# Fitting a nanobody to ribosomal protein S30

A lone histidine provides the only aromatic ring in a site made mostly of β-strands, where aliphatic side chains mix with polar and charged ones. The site belongs to the target, 30S ribosomal protein S30 from an unclassified Colwellia, and the binder is a 125-residue nanobody. All structures and binding effects here are computed, not measured.

Target sequence: MKIDIQNTLVDYDPTLEADIQRRLMLAFSNVKSHISSVTIILTNVLSRTAQHTKHCSLIITLKQFSEILIEDSQVDIYSAIDRTIQKATRLIYRKTSSQANTR

Starting nanobody: QVQLQESGGGLVQAGGSLRLSCAASGRVRFIKVLGWFRQAPGKEREFVAAINRRGDDTKYVDSVKGRFTISRDNSKNTVYLEMNSLKPEDTAVYYCGASIASPELSTEVSPYIYWGQGTQVTVSS

Modelled complex:
Amino acid sequence: MKIDIQNTLVDYDPTLEADIQRRLMLAFSNVKSHISSVTIILTNVLSRTAQHTKHCSLIITLKQFSEILIEDSQVDIYSAIDRTIQKATRLIYRKTSSQANTR
Amino acid sequence: QVQLQESGGGLVQAGGSLRLSCAASGRVRFIKVLGWFRQAPGKEREFVAAINRRGDDTKYVDSVKGRFTISRDNSKNTVYLEMNSLKPEDTAVYYCGASIASPELSTEVSPYIYWGQGTQVTVSS
């Protein structure tokens, strides 16, 4: 499973990148056989309410399904990452369980 | 990733019109917002216009309202900037930017993580 991290936040933080690697490897350990690659993109956004948030985009290339995009925005970057990973795990499980059921 | 290619720039007299095109390729289905920015010599890249994926929400900088129109053709993955009543002050390199981060039509450069190489627009008096 190849991991590509695109951090466009203003503050460079090598600890953040190591934490992302670890969280992705742990979260996807049970589904990694279905995954070719994971691209995670972190950006700062200003909402319509003028609130500064951190946005996490997770693009997952699957071996037997179309690519998926999962995303979330939170004030805290770790919250955005964790919620996005949680959403991704549920979606991958649903897709791979459906595939097994249609055999 | 996403690749963006601008076209349609050129030299035009004041009061004239141009239509810029931005063709998107690659992972285009993840694009939420496409925007036009411009950069005059010695200045920062500034917001011009943006459009969401559906094409039903747009935003313009005040100096171009009523003169410029942003639109898109999703069948061609292409965004357009129709520029009318051009002024010498519109002279710049025009860049197309793409955001996958939020459906918000941002006037800031930071959410736009994919960029084209730009197309020159020159308006002579």
């Amino acid at each position: 499973m190849k991991i590509d991290i695109q951090n466009t936040l203003v503050d460079y933080d090598p600890t953040l990148e190591a934490d992302i690697q670890r969280r992705l490897m742990l979260a996807f350990s049970n589904v990694k056989s279905h995954i070719s690659s994971v691209t995670i993109i972190l950006t700062n956004v200003l909402s319509r309410t003028a609130q500064h948030t951190k946005h996490c985009s997770l693009i997952i290339t699957l071996k037997q399904f179309s690519e998926i995009l999962i995303e979330d925005s939170q004030v805290d970057i770790y919250s955005a990452i964790d919620r996005t990973i949680q959403k991704a795990t549920r979606l991958i499980y649903r897709k791979t369980s459906s595939q097994a059921n249609t055999r | 990733q996403v690749q963006l290619q601008e076209s349609g720039g050129g030299l035009v007299q004041a009061g004239g019109s141009l239509r810029l095109s931005c063709a998107a390729s690659g992972r285009v289905r993840f694009i939420k917002v496409l925007g036009w920015f411009r950069q005059a010599p010695g200045k920062e890249r500034e917001f011009v216009a943006a459009i969401n994926r559906r094409g039903d929400d747009t935003k313009y900088v005040d100096s171009v309202k009523g003169r410029f129109t942003i639109s898109r053709d999703n069948s061609k993955n292409t965004v357009y900037l129709e520029m009318n009543s051009l002024k010498p002050e519109d002279t710049a390199v025009y860049y197309c930017g793409a955001s996958i981060a939020s459906p918000e039509l941002s006037t800031e450069v930071s959410p736009y993580i994919y960029w084209g190489q730009g197309t020159q627009v020159t308006v002579s008096s």

Numbering runs sequentially along each chain and follows no antibody scheme. Each mutant carries replacements in the binder and is compared with its parent, the incumbent, which is the best design so far.

## The binder's CDR1 and CDR3 loops

What does L105→Q, in CDR3, do to the starting design?

Prediction: The replacement is predicted to be tolerated, with no gain, so the start remains the incumbent. An amide takes the place of a hydrophobic side chain, but neither version can be placed reliably on the target.

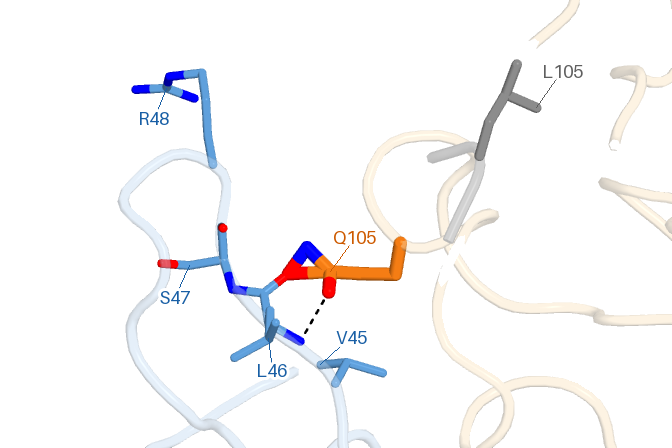
L105→Q, with the old binder overlaid on the new pose, shows the old side chain in gray, the new one in orange and target V45, L46, S47 and R48 in blue. Throughout, dashed lines are the polar contacts of just the one model drawn; the text counts only contacts that most of the models share.

How does P111→L, further along CDR3, fare?

Prediction: Computed binding goes down. Losing proline may loosen the loop, though there is no dependable pose in which to check this.

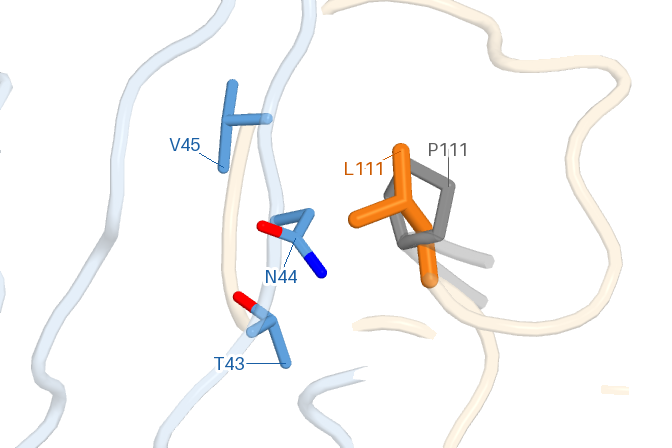
P111→L is shown beside target T43, N44 and V45.

What follows from R29→I and F30→W in CDR1, with S102→E in CDR3?

Prediction: This mutant is a poorer predicted binder. Its net charge is more negative and one ring is larger, but its placement remains uncertain and no single replacement can be blamed.

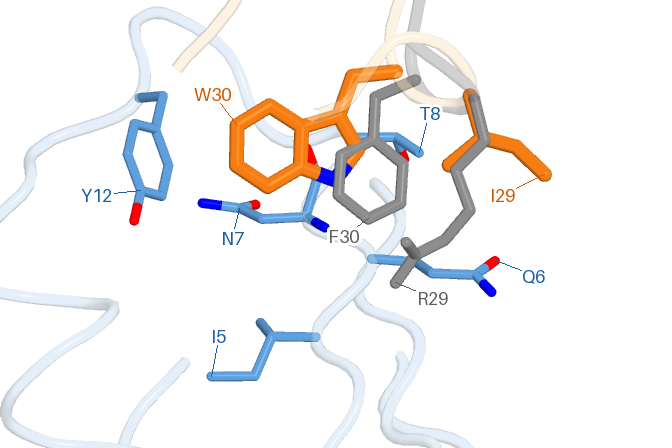
R29→I and F30→W appear in an overlay near target I5, Q6, N7, T8 and Y12.

What about F30→T alone?

Prediction: Predicted affinity decreases. Position 30 may prefer a large ring to a small polar side chain, although no trustworthy contacts confirm it.

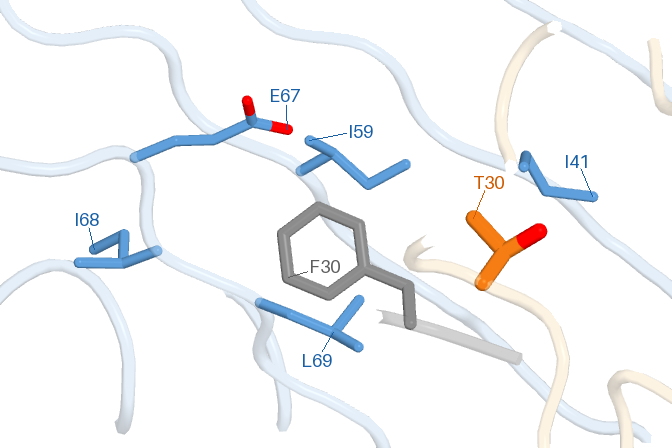
F30→T is drawn with target I41, I59, E67, I68 and L69.

How does CDR3 respond to A101→V, E104→L and I113→L?

Prediction: Computed binding is essentially unchanged, and the start is retained. A more hydrophobic loop does not, in this form, settle the nanobody on the target.

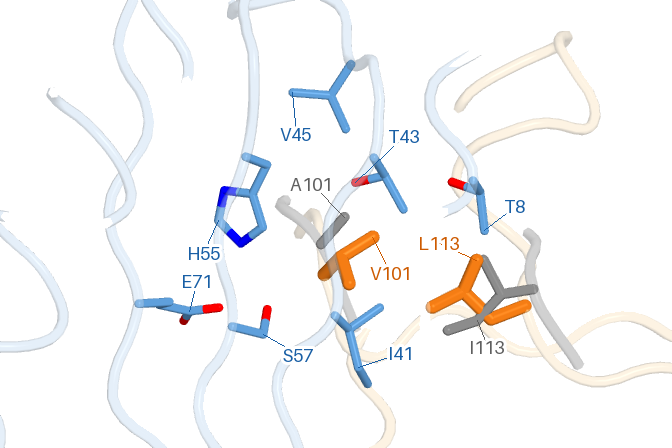
A101→V and I113→L are shown among target T8, I41, T43, V45 and H55.

What happens with R27→S and F30→W in CDR1, plus I100→Q in CDR3?

Prediction: The combination is predicted to impair binding. It removes a positive charge, enlarges a ring and makes an aliphatic position polar, but without a credible pose the cause stays open.

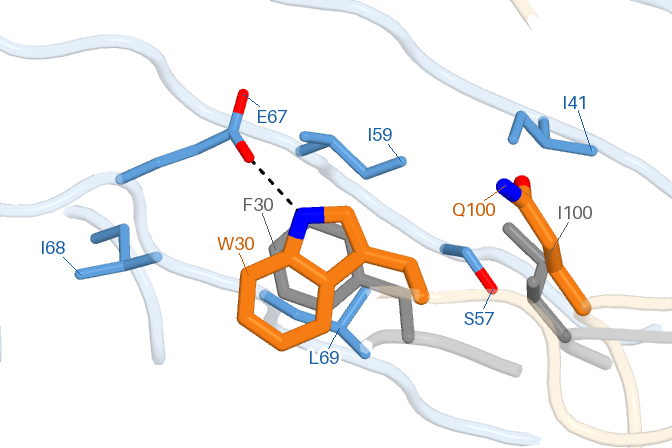
F30→W and I100→Q appear with target I41, S57, I59, E67 and L69.

What does E104→Y do in CDR3?

Prediction: Predicted affinity increases, and this mutant becomes the incumbent. The nanobody now has a credible pose, in which Y104 just grazes target R48. Leucine here, alongside two other replacements, also removes the negative charge but brings no gain, so the tyrosine ring may itself matter. Aromatic rings often lie well against arginine, though so light a contact is only a partial explanation.

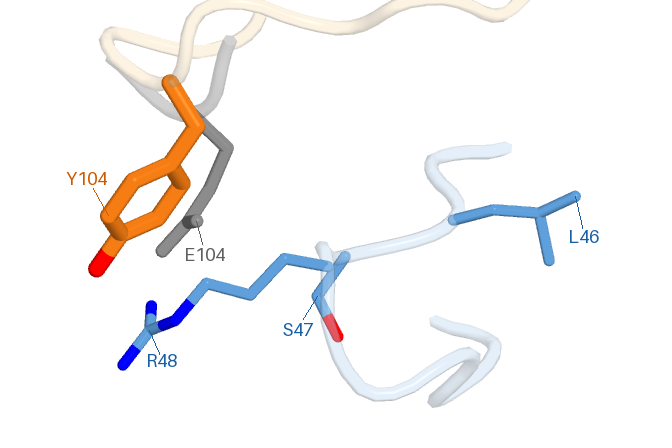
E104→Y is shown beside target L46, S47 and R48.

## The target's strands and the loops facing them

With Y104 in place, what comes of F30→W in CDR1, with A101→V and L105→Q in CDR3?

Prediction: The mutant is a better predicted binder, and all three replacements carry forward. Like the phenylalanine, W30 rests on target I59, E67 and L69, but it also reaches I68 and hydrogen-bonds to E67, as an indole NH can and a phenyl ring cannot. V101 stays against target H55, though it loses alanine's backbone hydrogen bond to that residue and its contact with target T43. Q105 brushes target L46, S47, R48 and A50, whereas leucine has no steady partner.

Elsewhere, binder I100, E108 and I113 gain packing against target I41, L46 and T8, respectively, while binder R27 and R29 each lose a contact with target E67. W30 is a plausible contributor, but it also occurs in two earlier losing mutants, and the credit cannot be divided.

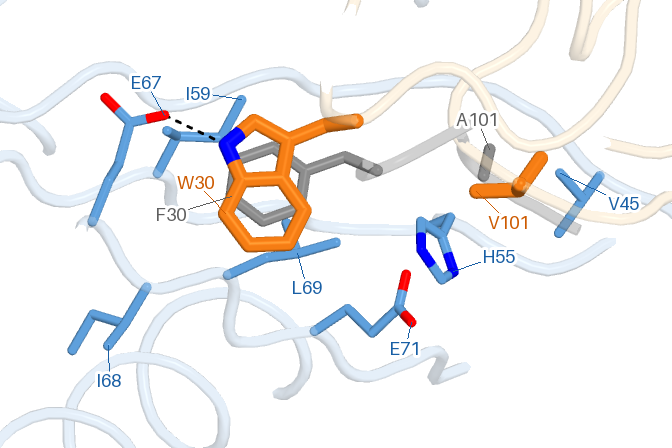
F30→W and A101→V are drawn with target V45, H55, I59, E67, I68 and L69.

What is the effect of P111→A in this incumbent's CDR3?

Prediction: Computed binding goes down sharply. Proline lies against target V45, whereas alanine finds no lasting contact. Binder E108 and S110 also lose their packing against target L46 and N44, respectively, although binder Q105 picks up V45. These spreading changes suggest that the proline ring shapes the loop, which would also fit the earlier leucine result.

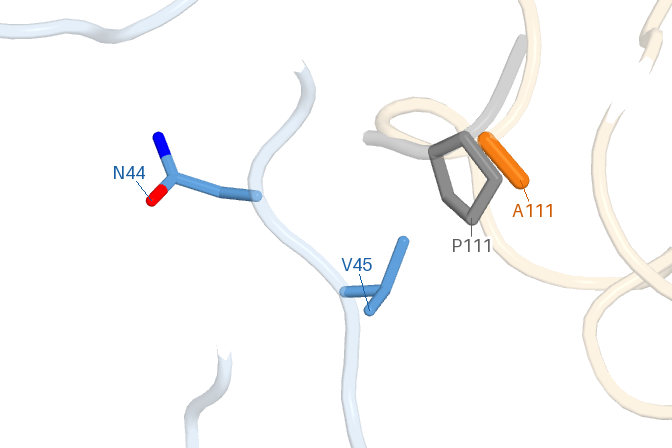
P111→A appears next to target N44 and V45.

How does K32→Q in CDR1 fare together with Y104→F and S110→L in CDR3?

Prediction: The set is predicted to be severely damaging, and the pose becomes uncertain. In the incumbent, K32 forms a salt bridge with target E71, Y104 leans on target S47 and R48, and S110 hydrogen-bonds to the backbone of target N44. A charge and two hydroxyls disappear at once, so their separate costs are unknown.

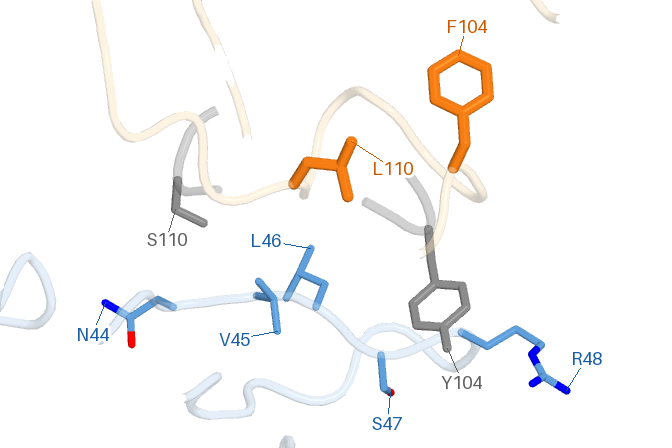
Y104→F and S110→L are laid onto the earlier pose beside target N44 through R48.

What results from V101→L, E108→N and P111→A, all in CDR3?

Prediction: This is a far poorer predicted binder. L101 keeps valine's contact with target H55. E108 packs against target V45 and L46 and hydrogen-bonds to the L46 backbone, but the shorter N108 only skims that strand. Binder Q105 gains a bond to the same backbone, while I100 loses target I41 and S110 loses its bond to target N44. Since P111→A is costly alone, the other two replacements need not be responsible.

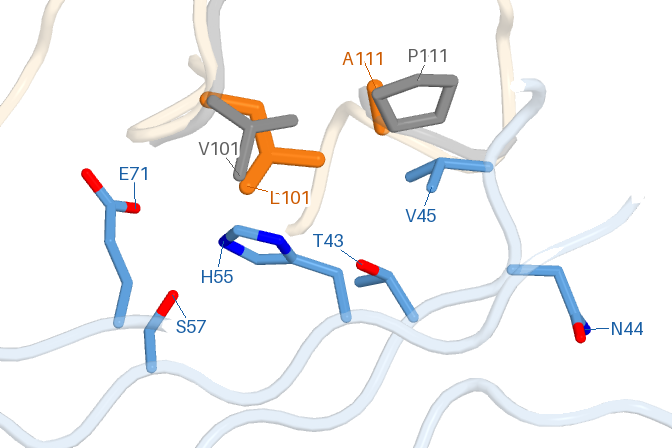
V101→L and P111→A are shown with target T43, N44, V45 and H55.

And what of Y104→A, S110→R and I113→L in the same loop?

Prediction: Predicted affinity decreases greatly. A104 gives up the tyrosine's contacts with target S47 and R48. The long R110 leaves target N44 for V10 and the backbone of T8, while L113 keeps target T8 and I41 but loses T43. Binder E108 also stops packing against target L46. A looser hold along target N44 to R48 is a likely cause, shared in unknown proportions.

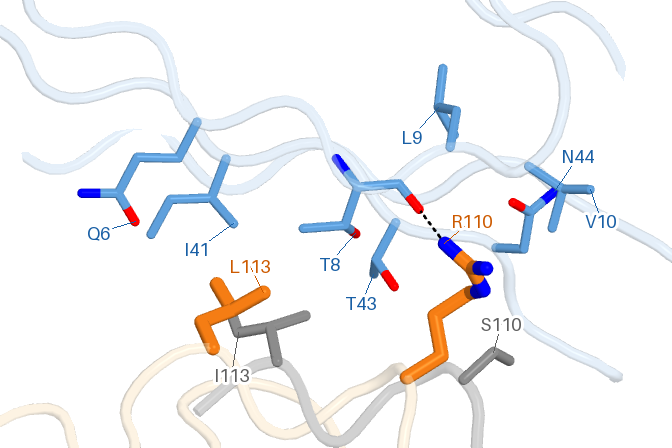
S110→R and I113→L appear among target T8, V10, I41, T43 and N44.

What does I100→T, near the start of CDR3, do alone?

Prediction: It is predicted to impair binding strongly. Isoleucine packs against target I41, while threonine makes only glancing contact with target I41, S57 and E71. Both side chains are β-branched, so the loss probably reflects threonine's shorter reach and its hydroxyl facing a hydrophobic partner.

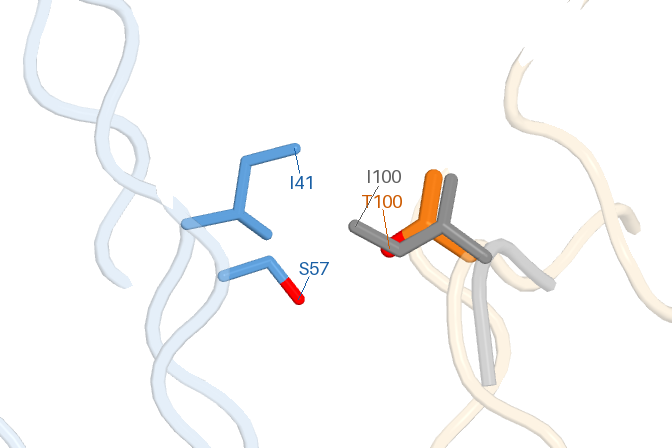
I100→T is drawn beside target I41 and S57.

## CDR3 and the target stretch from N44 to R48

How does T107→A, in the middle of CDR3, compare with the incumbent?

Prediction: The replacement is predicted to be advantageous and is carried forward. Neither threonine nor alanine has a steady target partner, so direct contacts do not explain the gain. Binder Q105 does acquire a hydrogen bond to the backbone of target R48, suggesting that alanine lets the loop settle differently.

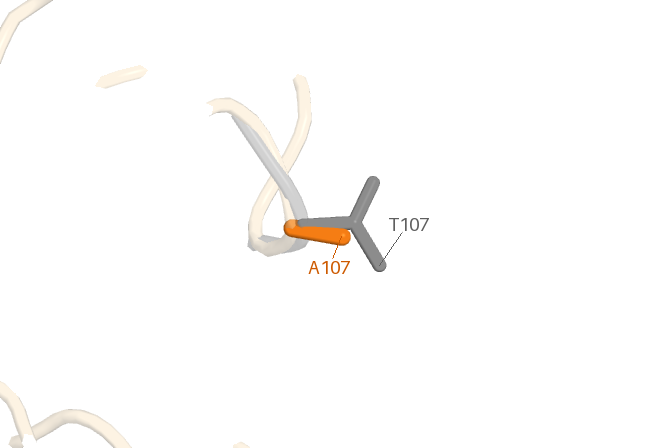
T107→A is shown with no target residue near enough to draw.

What follows from R54→S in CDR2, with I100→T and S110→N in CDR3?

Prediction: Computed binding goes down steeply, and no reliable pose remains. In the incumbent, R54 has no stable contact, while I100 meets target I41 and S110 bonds to target N44. I100→T is already costly alone, so this mutant says little about position 54.

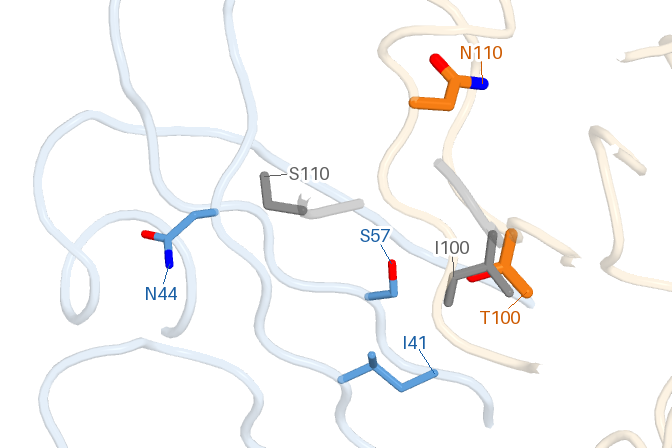
I100→T and S110→N appear with target I41, N44 and S57.

What happens with E108→T in CDR3?

Prediction: The mutant is a much poorer predicted binder. Threonine keeps neither glutamate's packing against target V45 and L46 nor its hydrogen bond to the L46 backbone. Binder Q105 also loses its bonds to the backbone of target S47 and R48, and binder Y114 its bond to target Q6. As with asparagine, the side chain may simply be too short.

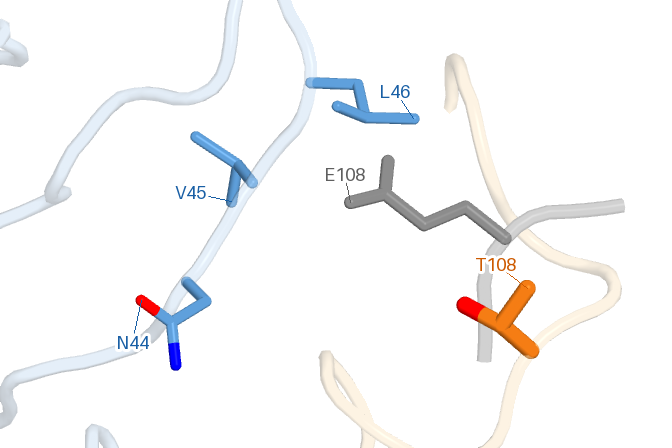
E108→T is shown beside target N44, V45 and L46.

What does P111→A do now that A107 is present?

Prediction: Predicted affinity again decreases greatly. Here proline only grazes target N44 and V45, and alanine still grazes N44, so direct contact explains little. Binder Q105 shifts from the backbone of target S47 and R48 to V45 and the L46 backbone, while binder E108 loses V45. This again points to a role in loop shape.

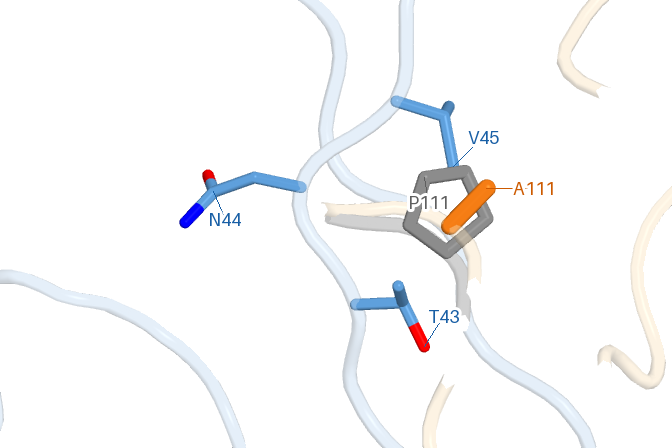
P111→A is drawn with target T43, N44 and V45.

How does S110→N in CDR3 fare by itself?

Prediction: It is predicted to be highly damaging. Serine sits against target N44 and hydrogen-bonds to its backbone, whereas asparagine, though also polar, holds no steady contact. Binder Y104 and Q105 lose contacts with target S47, and binder E108 with target V45. The larger amide probably cannot fit where the hydroxyl does and displaces the loop.

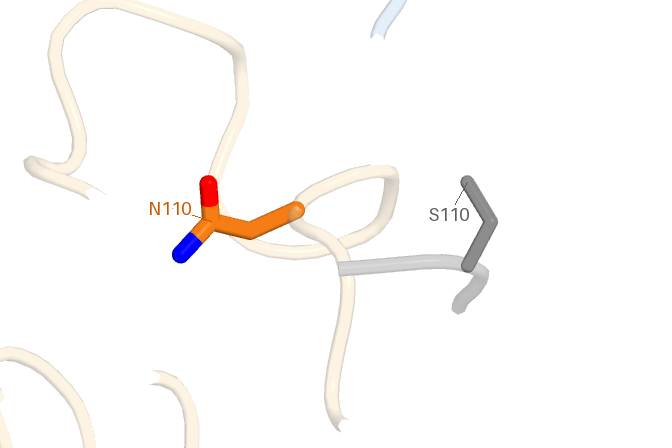
S110→N is shown with the old binder overlaid on the new pose and no target residue close enough to draw.

## The whole interface

The best design is the T107→A mutant, which also carries F30→W, A101→V, E104→Y and L105→Q. It is a far better predicted binder than the start, and its interface is modelled with moderate confidence.

Final nanobody: QVQLQESGGGLVQAGGSLRLSCAASGRVRWIKVLGWFRQAPGKEREFVAAINRRGDDTKYVDSVKGRFTISRDNSKNTVYLEMNSLKPEDTAVYYCGASIVSPYQSAEVSPYIYWGQGTQVTVSS

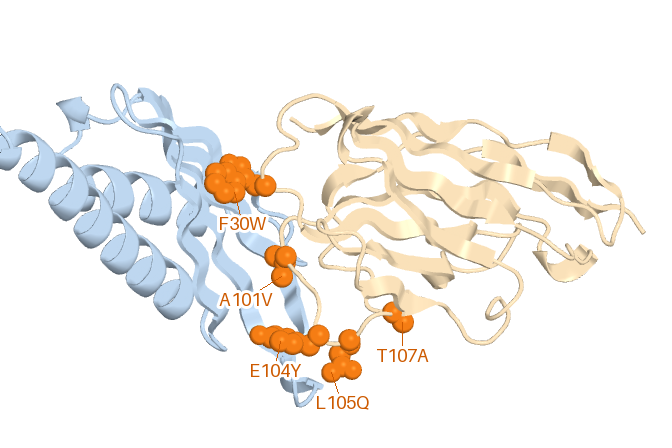
The whole complex shows the target in pale blue and the binder in pale orange, with side chains that differ from the start as orange spheres.

The predictions favor a CDR3 that follows target N44 to R48 and hydrogen-bonds to its backbone. Single replacements support a small hydroxyl at binder position 110, glutamate's reach at 108, proline at 111, tyrosine at 104 and alanine at 107, along with a hydrophobic isoleucine at 100 against target I41.

Other preferences are less certain, because their apparent benefit is never isolated. They are binder W30 over target I59 and E67 to L69, a positive K32 opposite target E71, V101 against target V45 and H55, a hydrogen-bonding Q105 by target S47 and R48, and I113 against target T8 and I41.

The predictions disfavor shortening binder position 108, enlarging 110, making 100 polar or removing the proline at 111. Positions 107 and 111 show that a residue with little or no target contact can still change computed binding, probably by positioning its neighbors.